The target is a DUF3846 domain-containing protein from Pseudomonadota.

Target sequence: MNTNYTVIRPDGTELNLHMDLPAAPTLQTLRSLIVPHLDGGDLEQVGVLHNGKGTDMFVDEEGLLKRLPRNDKATDIYRAHYLKQNPGVEPEQLGFIAGTAVIFDRRVWF

Starting minibinder sequence: SDEEEEIAFIGAALAERGRRLAFQLEAIVEDYREMRRRGDVGEADRLFAFSLRQFAGAYEEFEQLLEALLRRVQ

This is the structural model for those sequences.
């Protein structure tokens, strides 16, 4: 099925890509699409709501430890969904998304 | 001191990763419950097992980061 994904960089630029993928892609396939856009790390999956749908966002699993720059767009997406699912959490208890984020138009992480 | 600040920084980063792992596990459980509720029992059980194995891998990497911090304070 044709699947769209967006690379969101910390400077706010976006690169829109697409690929024909099975309903449940393998981890190896996902890594081949995602890791080249990250900053030398493996991927970490973060569940989000994007355009009213539950989707998957992927980030560098060591982005915070590497002190990669804050990604404001990705951080907003992450925090909005997390706080909606966890209403007792204060916003300042949440970290931010560091570095490049890759967000899909559908669930790809099972 | 610089060392004390570095340890606090690493601890905060690990705390955030732990929060994301917990959130991921909660999502896995909720997806399973929803699929079972809809009657998709066989698919629900298969995807749950698959998702838990992937989660276990992410958790193992988190443990490695925690051990690295422990060694730094020794």
């Amino acid at each position: 099925m044709n699947t769209n994904y967006t690379v969101i960089r910390p400077d706010g630029t976006e690169l829109n890509l697409h690929m024909d993928l099975p309903a449940a892609p393998t981890l190896q396939t996902l890594r081949s699409l995602i890791v080249p856009h990250l900053d030398g790390g493996d991927l970490e999956q973060v569940g989000v709501l994007h355009n009213g749908k539950g989707t998957d966002m992927f980030v560098d699993e060591e982005g915070l430890l590497k002190r990669l720059p804050r990604n404001d767009k990705a951080t907003d997406i992450y925090r909005a969904h997390y706080l909606k699912q966890n209403p007792g959490v204060e916003p300042e208890q949440l970290g931010f998304i560091a570095g490049t984020a890759v967000i899909f138009d559908r669930r790809v992480w099972f | 001191s610089d060392e004390e600040e570095e340890i606090a920084f690493i601890g905060a980063a690990l705390a955030e990763r732990g929060r994301r792992l917990a959130f991921q596990l909660e999502a896995i459980v909720e997806d399973y419950r929803e699929m079972r509720r809809r009657g998709d029992v066989g698919e629900a059980d298969r995807l749950f097992a698959f998702s838990l194995r992937q989660f276990a891998g992410a958790y193992e990497e988190f443990e490695q980061l925690l051990e690295a911090l422990l060694r730094r304070v020794q």

All structures and outcomes here are computed predictions, not laboratory measurements.

## Trial 1: A27E/Q54N

A27E/Q54N is predicted to boost binding greatly over the starting design. On binder helix 1, A27 has no lasting contact, whereas E27 hydrogen bonds to target H81. On helix 2, the shorter N54 still lies against target W109 and now also meets F110, hydrogen bonding to its backbone. Either substitution could account for the gain. Both carry forward into the parent, the best design so far, on which each trial builds.

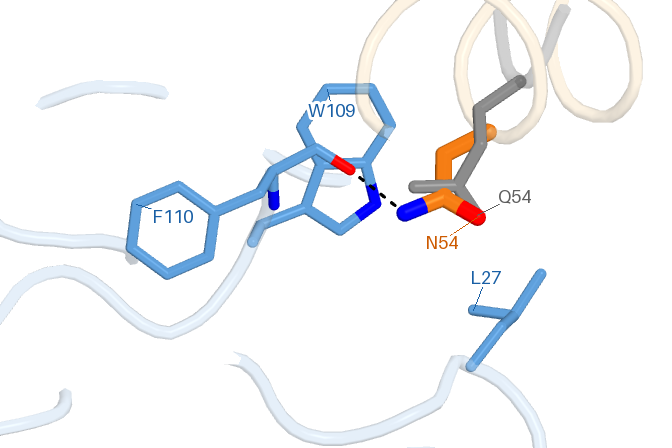
Q54N beside target L27, W109 and F110, with the old side chain in gray, the new one in orange and target residues in blue. These views use one predicted model apiece and draw its polar contacts as dashes; only those that persist from model to model count as bonds in the text.

## Trial 2: R17N

With R17N, predicted affinity falls sharply. In the parent, R17 on helix 1 rests against target E44 and forms a salt bridge with it, while the variant cannot be placed reliably on the target. Asparagine is short and neutral, so this acidic site probably needs arginine's reach, its charge or both. R17 stays.

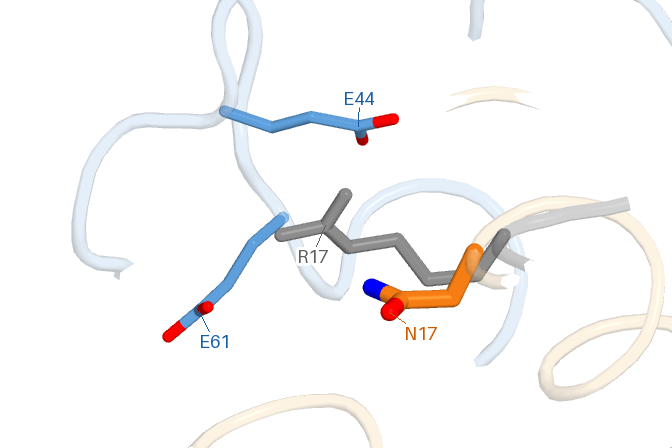
R17N laid onto the parent's pose, near target E44 and E61.

## Trial 3: I10V/E27Y

I10V/E27Y is predicted to be harmful. Binder V10 touches target L65, as I10 does. Y27 gives up the hydrogen bond to target H81, instead lying against G47 and R107 and hydrogen bonding to R107 and the T55 backbone. That may be a poor exchange, or the smaller valine may cover target L65 less well. Neither substitution is kept.

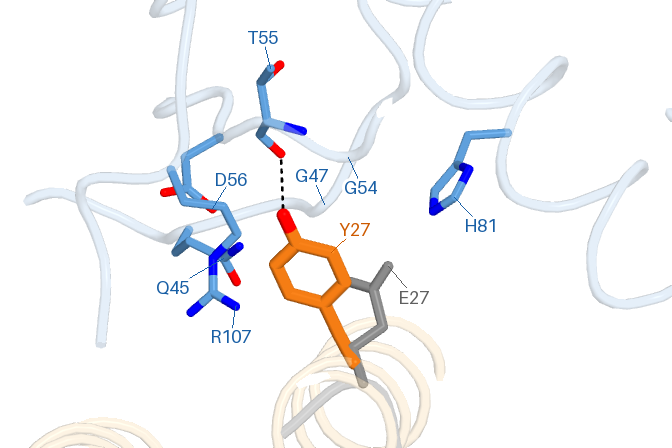
E27Y among target residues including G47, T55, H81 and R107.

## Trial 4: E27D

E27D is predicted to diminish binding severely. The hydrogen bond to target H81 disappears, and D27 only grazes G47, H81 and Q85. Binder R19 also loses its contacts with target Q93 and L94. Since aspartate has the same charge but one methylene fewer, reach seems to matter here, and the parent keeps E27.

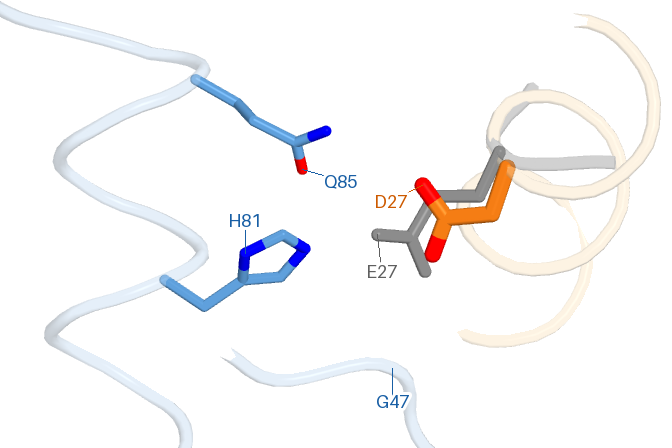
E27D with target G47, H81 and Q85.

## Trial 5: F9W/S51E

Predicted affinity drops steeply with F9W/S51E. In the parent, F9 sits against target L65 and R67, while S51 touches target F110 and shares a backbone hydrogen bond with it. The variant has no dependable binding mode. Tryptophan may be too bulky, or glutamate may be repelled by the chain-ending carboxylate of F110, but neither explanation is isolated. The pair is dropped.

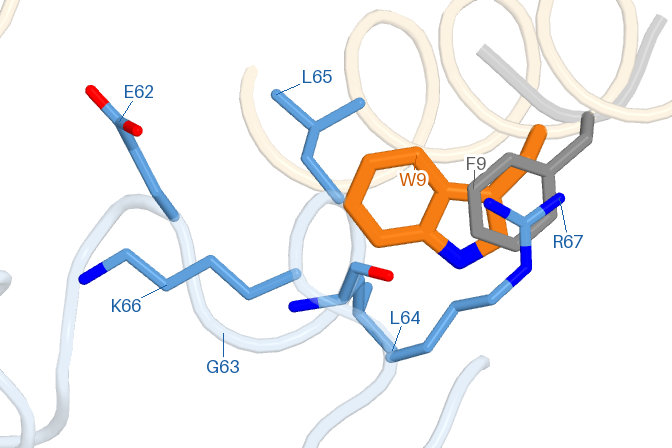
F9W superimposed on the parent's pose, near target L64, L65 and R67.

## Trial 6: R20Q/S51M

R20Q/S51M is predicted to be very harmful and is not retained. The parent's R20 forms a salt bridge with target E44, leans on Y78 and hydrogen bonds to the F96 backbone. A shorter, neutral glutamine is unlikely to do all of this, and methionine at binder position 51 may crowd target F110. The variant's placement is too uncertain to confirm either idea.

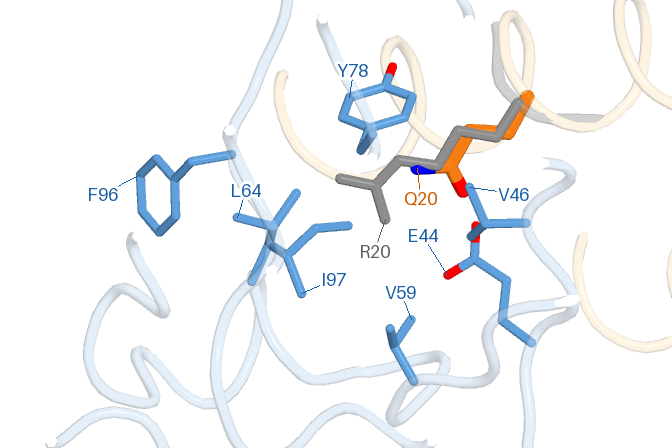
R20Q laid onto the parent's pose, with target E44, Y78 and F96.

## Trial 7: E16S/L65Y

E16S/L65Y brings a large fall in predicted affinity. The parent's E16 fits against target L64 and G95, hydrogen bonding to Y78 and the G95 backbone. On helix 2, binder L65 meets target E62 and the target's own L65. No trustworthy complex emerges for the variant. Serine is probably too short to make the same bonds, though tyrosine's bulk may contribute. The parent stands.

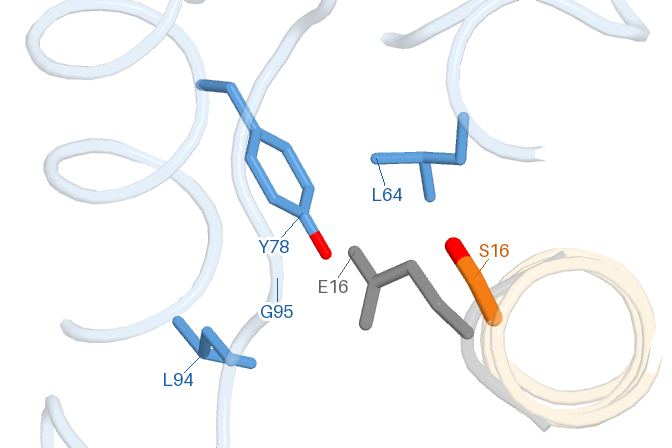
E16S overlaid on the parent's pose, beside target L64, Y78, L94 and G95.

## Trial 8: F50L/G57R

F50L/G57R is predicted to be helpful. Both positions lie on helix 2, where L50 preserves the contact with target F110 and R57 reaches target L27, which glycine does not. Arginine's long aliphatic stem can cover a leucine, and replacing glycine may also steady the helix, although the gain belongs to the pair. This variant becomes the parent.

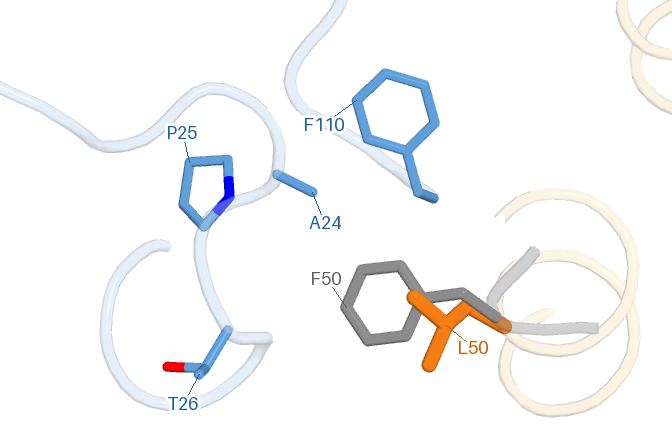
F50L with target A24, P25, T26 and F110.

## Trial 9: N54F

Predicted affinity falls with N54F. The ring contacts target L27, W109 and F110, but cannot make asparagine's hydrogen bond to the F110 backbone. Binder I28 also loses touch with target W109. A well-placed polar group appears to be worth more here than extra hydrophobic surface, and N54 remains.

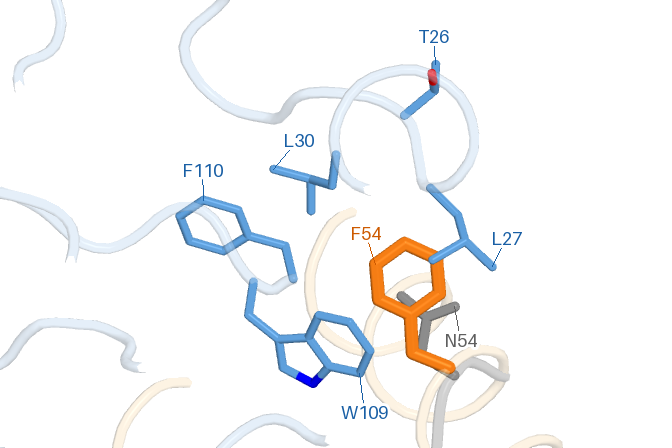
N54F among target residues including L27, W109 and F110.

## Trial 10: F9R

F9R is predicted to be harmless, with no clear gain. Where phenylalanine lies against target L65 and R67, arginine hydrogen bonds to the backbone of target L64 and L65. It still touches R67, bringing like charges together. The new bonds may roughly offset that repulsion and the loss of the ring. The parent keeps F9.

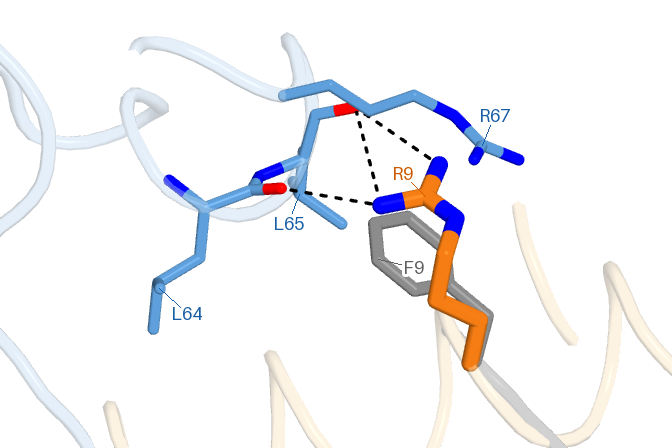
F9R beside target L64, L65 and R67.

## Trial 11: F9Y/F23Y

F9Y/F23Y is predicted to diminish binding greatly and is discarded. Binder Y9 shifts from target L65 to L64, hydrogen bonding to its backbone. Y23 stays against target H81, Y82 and Q85 and adds a hydrogen bond to H81. However, binder Q24 and I28 lose contact with target W109, and Q24 loses its bond to the target Q45 backbone. Accommodating one or both hydroxyls may disturb the fit further along helix 1.

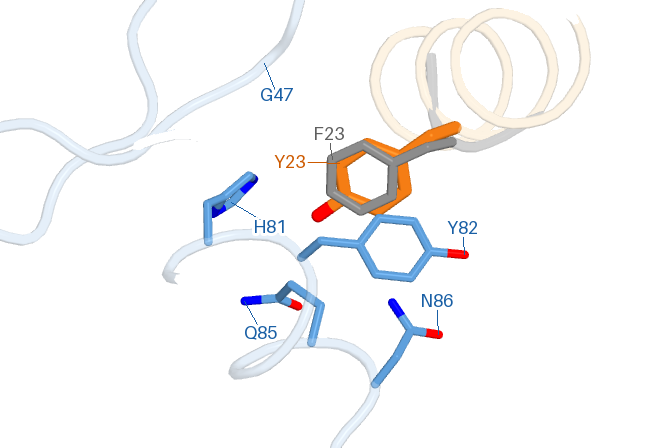
F23Y with target residues including H81, Y82 and Q85.

## Trial 12: E16I/L65I

Under E16I/L65I, predicted affinity falls a long way. Binder I16 still touches target L64 and G95, but its side chain cannot hydrogen bond to Y78 or G95. Binder F23 also slips off target H81 and Q85. Since I65 maintains the contact with target L65, position 16 is the likelier cause, though it is not tested alone here. The parent is unchanged.

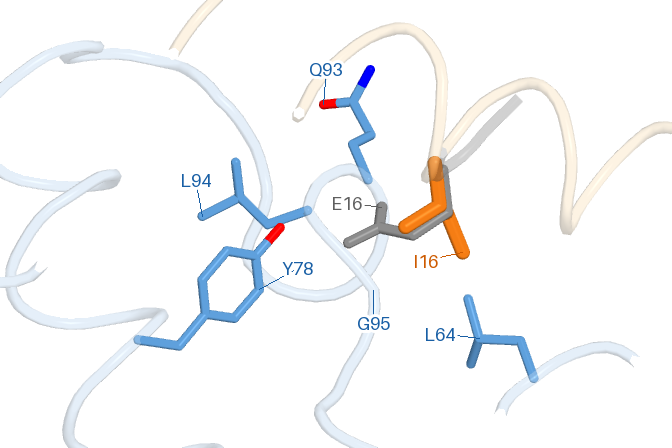
E16I near target L64, Y78 and G95.

## Trial 13: E16Q/Q24E

E16Q/Q24E is predicted to be strongly harmful, and the variant finds no convincing position on the target. E16Q removes the charge from the group that bonds to target Y78 and G95. Q24E removes a hydrogen bond donor from a residue that engages target Q45, through both side chain and backbone, and rests on W109. Either change could be costly, and neither carries forward.

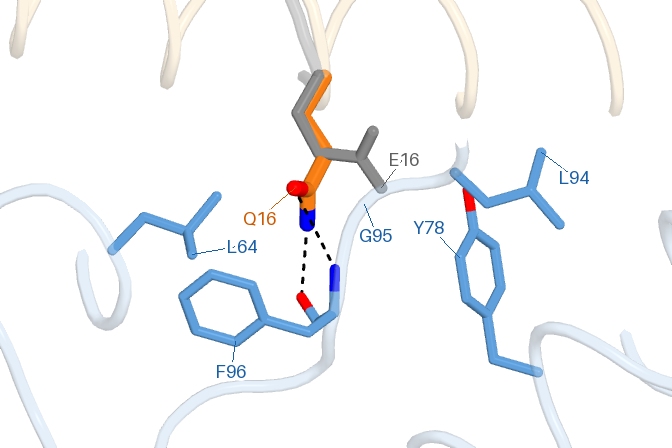
E16Q with target L64, Y78, L94, G95 and F96.

## Trial 14: E16P/L65P

E16P/L65P is predicted to diminish binding and is set aside. Binder P16 touches target L64, L94 and G95 without glutamate's hydrogen bonds, while P65 hardly reaches target L65. Binder R17 loses its salt bridge to target E44, and R20 its bond to the target F96 backbone. Proline may distort both helices, yet the penalty is smaller than for E16I/L65I, which the contacts do not explain.

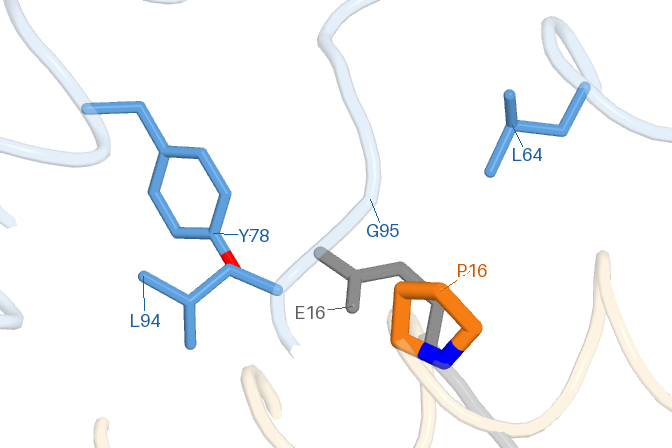
E16P beside target L64, Y78, L94 and G95.

## Trial 15: E16D

On its own, E16D lowers predicted affinity. Aspartate retains the contact with target L64 and the hydrogen bond to the G95 backbone, but loses Y78. With charge unchanged, this suggests that glutamate's extra length lets it bridge target Y78 and G95. E16 is retained.

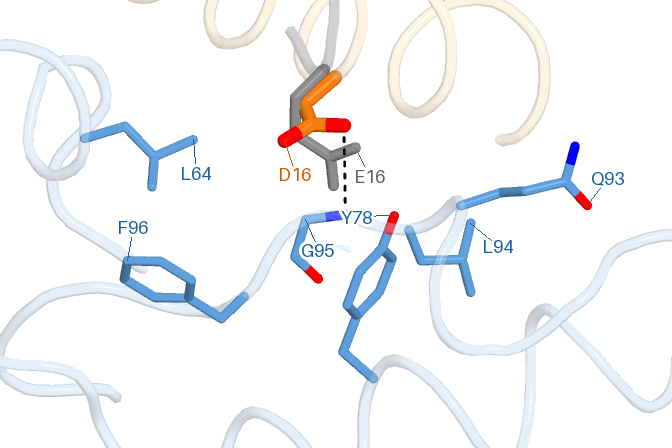
E16D among target residues including L64, Y78 and G95.

## Trial 16: E6A/I10E

Predicted affinity holds about level with E6A/I10E. Near the start of helix 1, A6 gives up the salt bridge to target R67, while E10 lies against target L65 in place of isoleucine. This end of the interface seems tolerant, although the substitutions could be compensating for each other. The parent keeps E6 and I10.

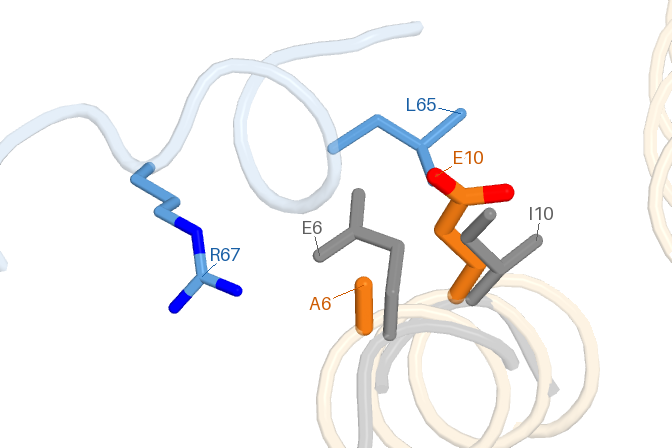
E6A and I10E with target L65 and R67.

## Trial 17: F9W/E16Q

F9W/E16Q is predicted to be highly harmful. Binder W9 stays on target R67 but trades contact with L65 for a hydrogen bond to the L64 backbone. Q16 still touches target L64 and G95, yet bonds to neither Y78 nor G95. This fits a preference for a charged acceptor at position 16, although tryptophan may share the blame. Neither substitution is adopted.

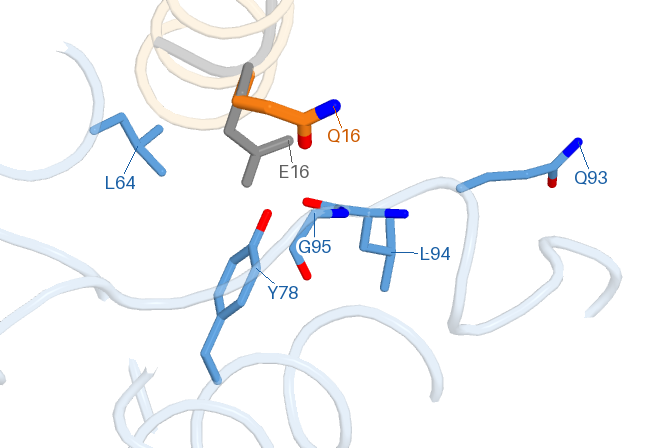
E16Q near target L64, Y78, Q93, L94 and G95.

## Trial 18: L50R

Predicted affinity rises with L50R. Leucine touches only target F110, whereas arginine keeps that contact, adds one with A24 and hydrogen bonds to the backbone of A24, P25 and F110. Its stem apparently does leucine's job while its guanidinium group reaches exposed carbonyls in the target's loops. R50 is kept.

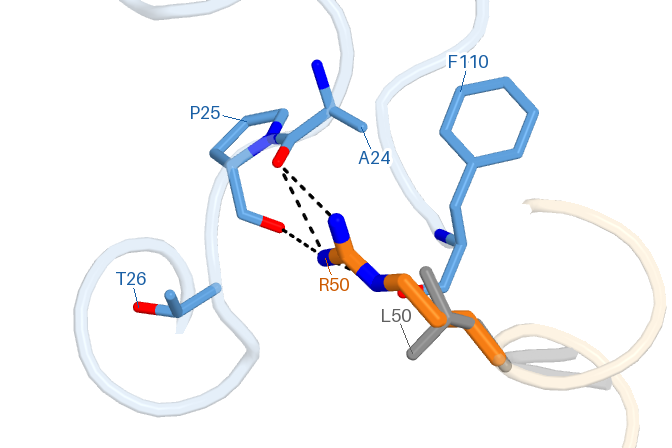
L50R beside target A24, P25, T26 and F110.

## The resulting design

The best design overall comes from trial 18. It carries A27E/F50R/Q54N/G57R relative to the start and is predicted to bind much more strongly, with a confidently modelled interface.

Final sequence: SDEEEEIAFIGAALAERGRRLAFQLEEIVEDYREMRRRGDVGEADRLFARSLRNFARAYEEFEQLLEALLRRVQ

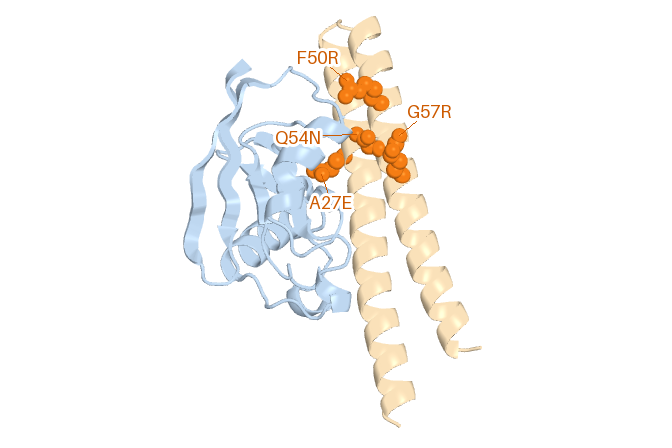
The whole final complex, with the target in pale blue, the binder in pale orange and side chains that differ from the start as orange spheres.

## What the target wants from a binder

On helix 1, the predictions favor long, charged side chains: E16 for target Y78 and the G95 backbone, R17 for target E44 and E61, and E27 for target H81 and R107. Single substitutions support each of these. Binder R20 at target E44 and F96, F23 against target H81, Y82 and Q85, and Q24 at target Q45 also look important, though that evidence comes from paired substitutions.

On helix 2, the predictions favor side chains that both touch the target's C-terminal W109 or F110 and donate hydrogen bonds to nearby backbone, as R50 and N54 do. Binder R57 against target L27 is part of a favorable pair. Positions 6, 9 and 10 on helix 1 appear more forgiving, although every pair containing tryptophan or tyrosine at 9 fares badly.

The predictions argue against shortening binder E16 or E27, making positions 16, 17 or 20 neutral, trading the N54 amide for a hydrophobic ring, and putting proline in the helices. New contacts alone are a poor guide, since several variants gain them while losing existing hydrogen bonds, and their predicted affinity falls.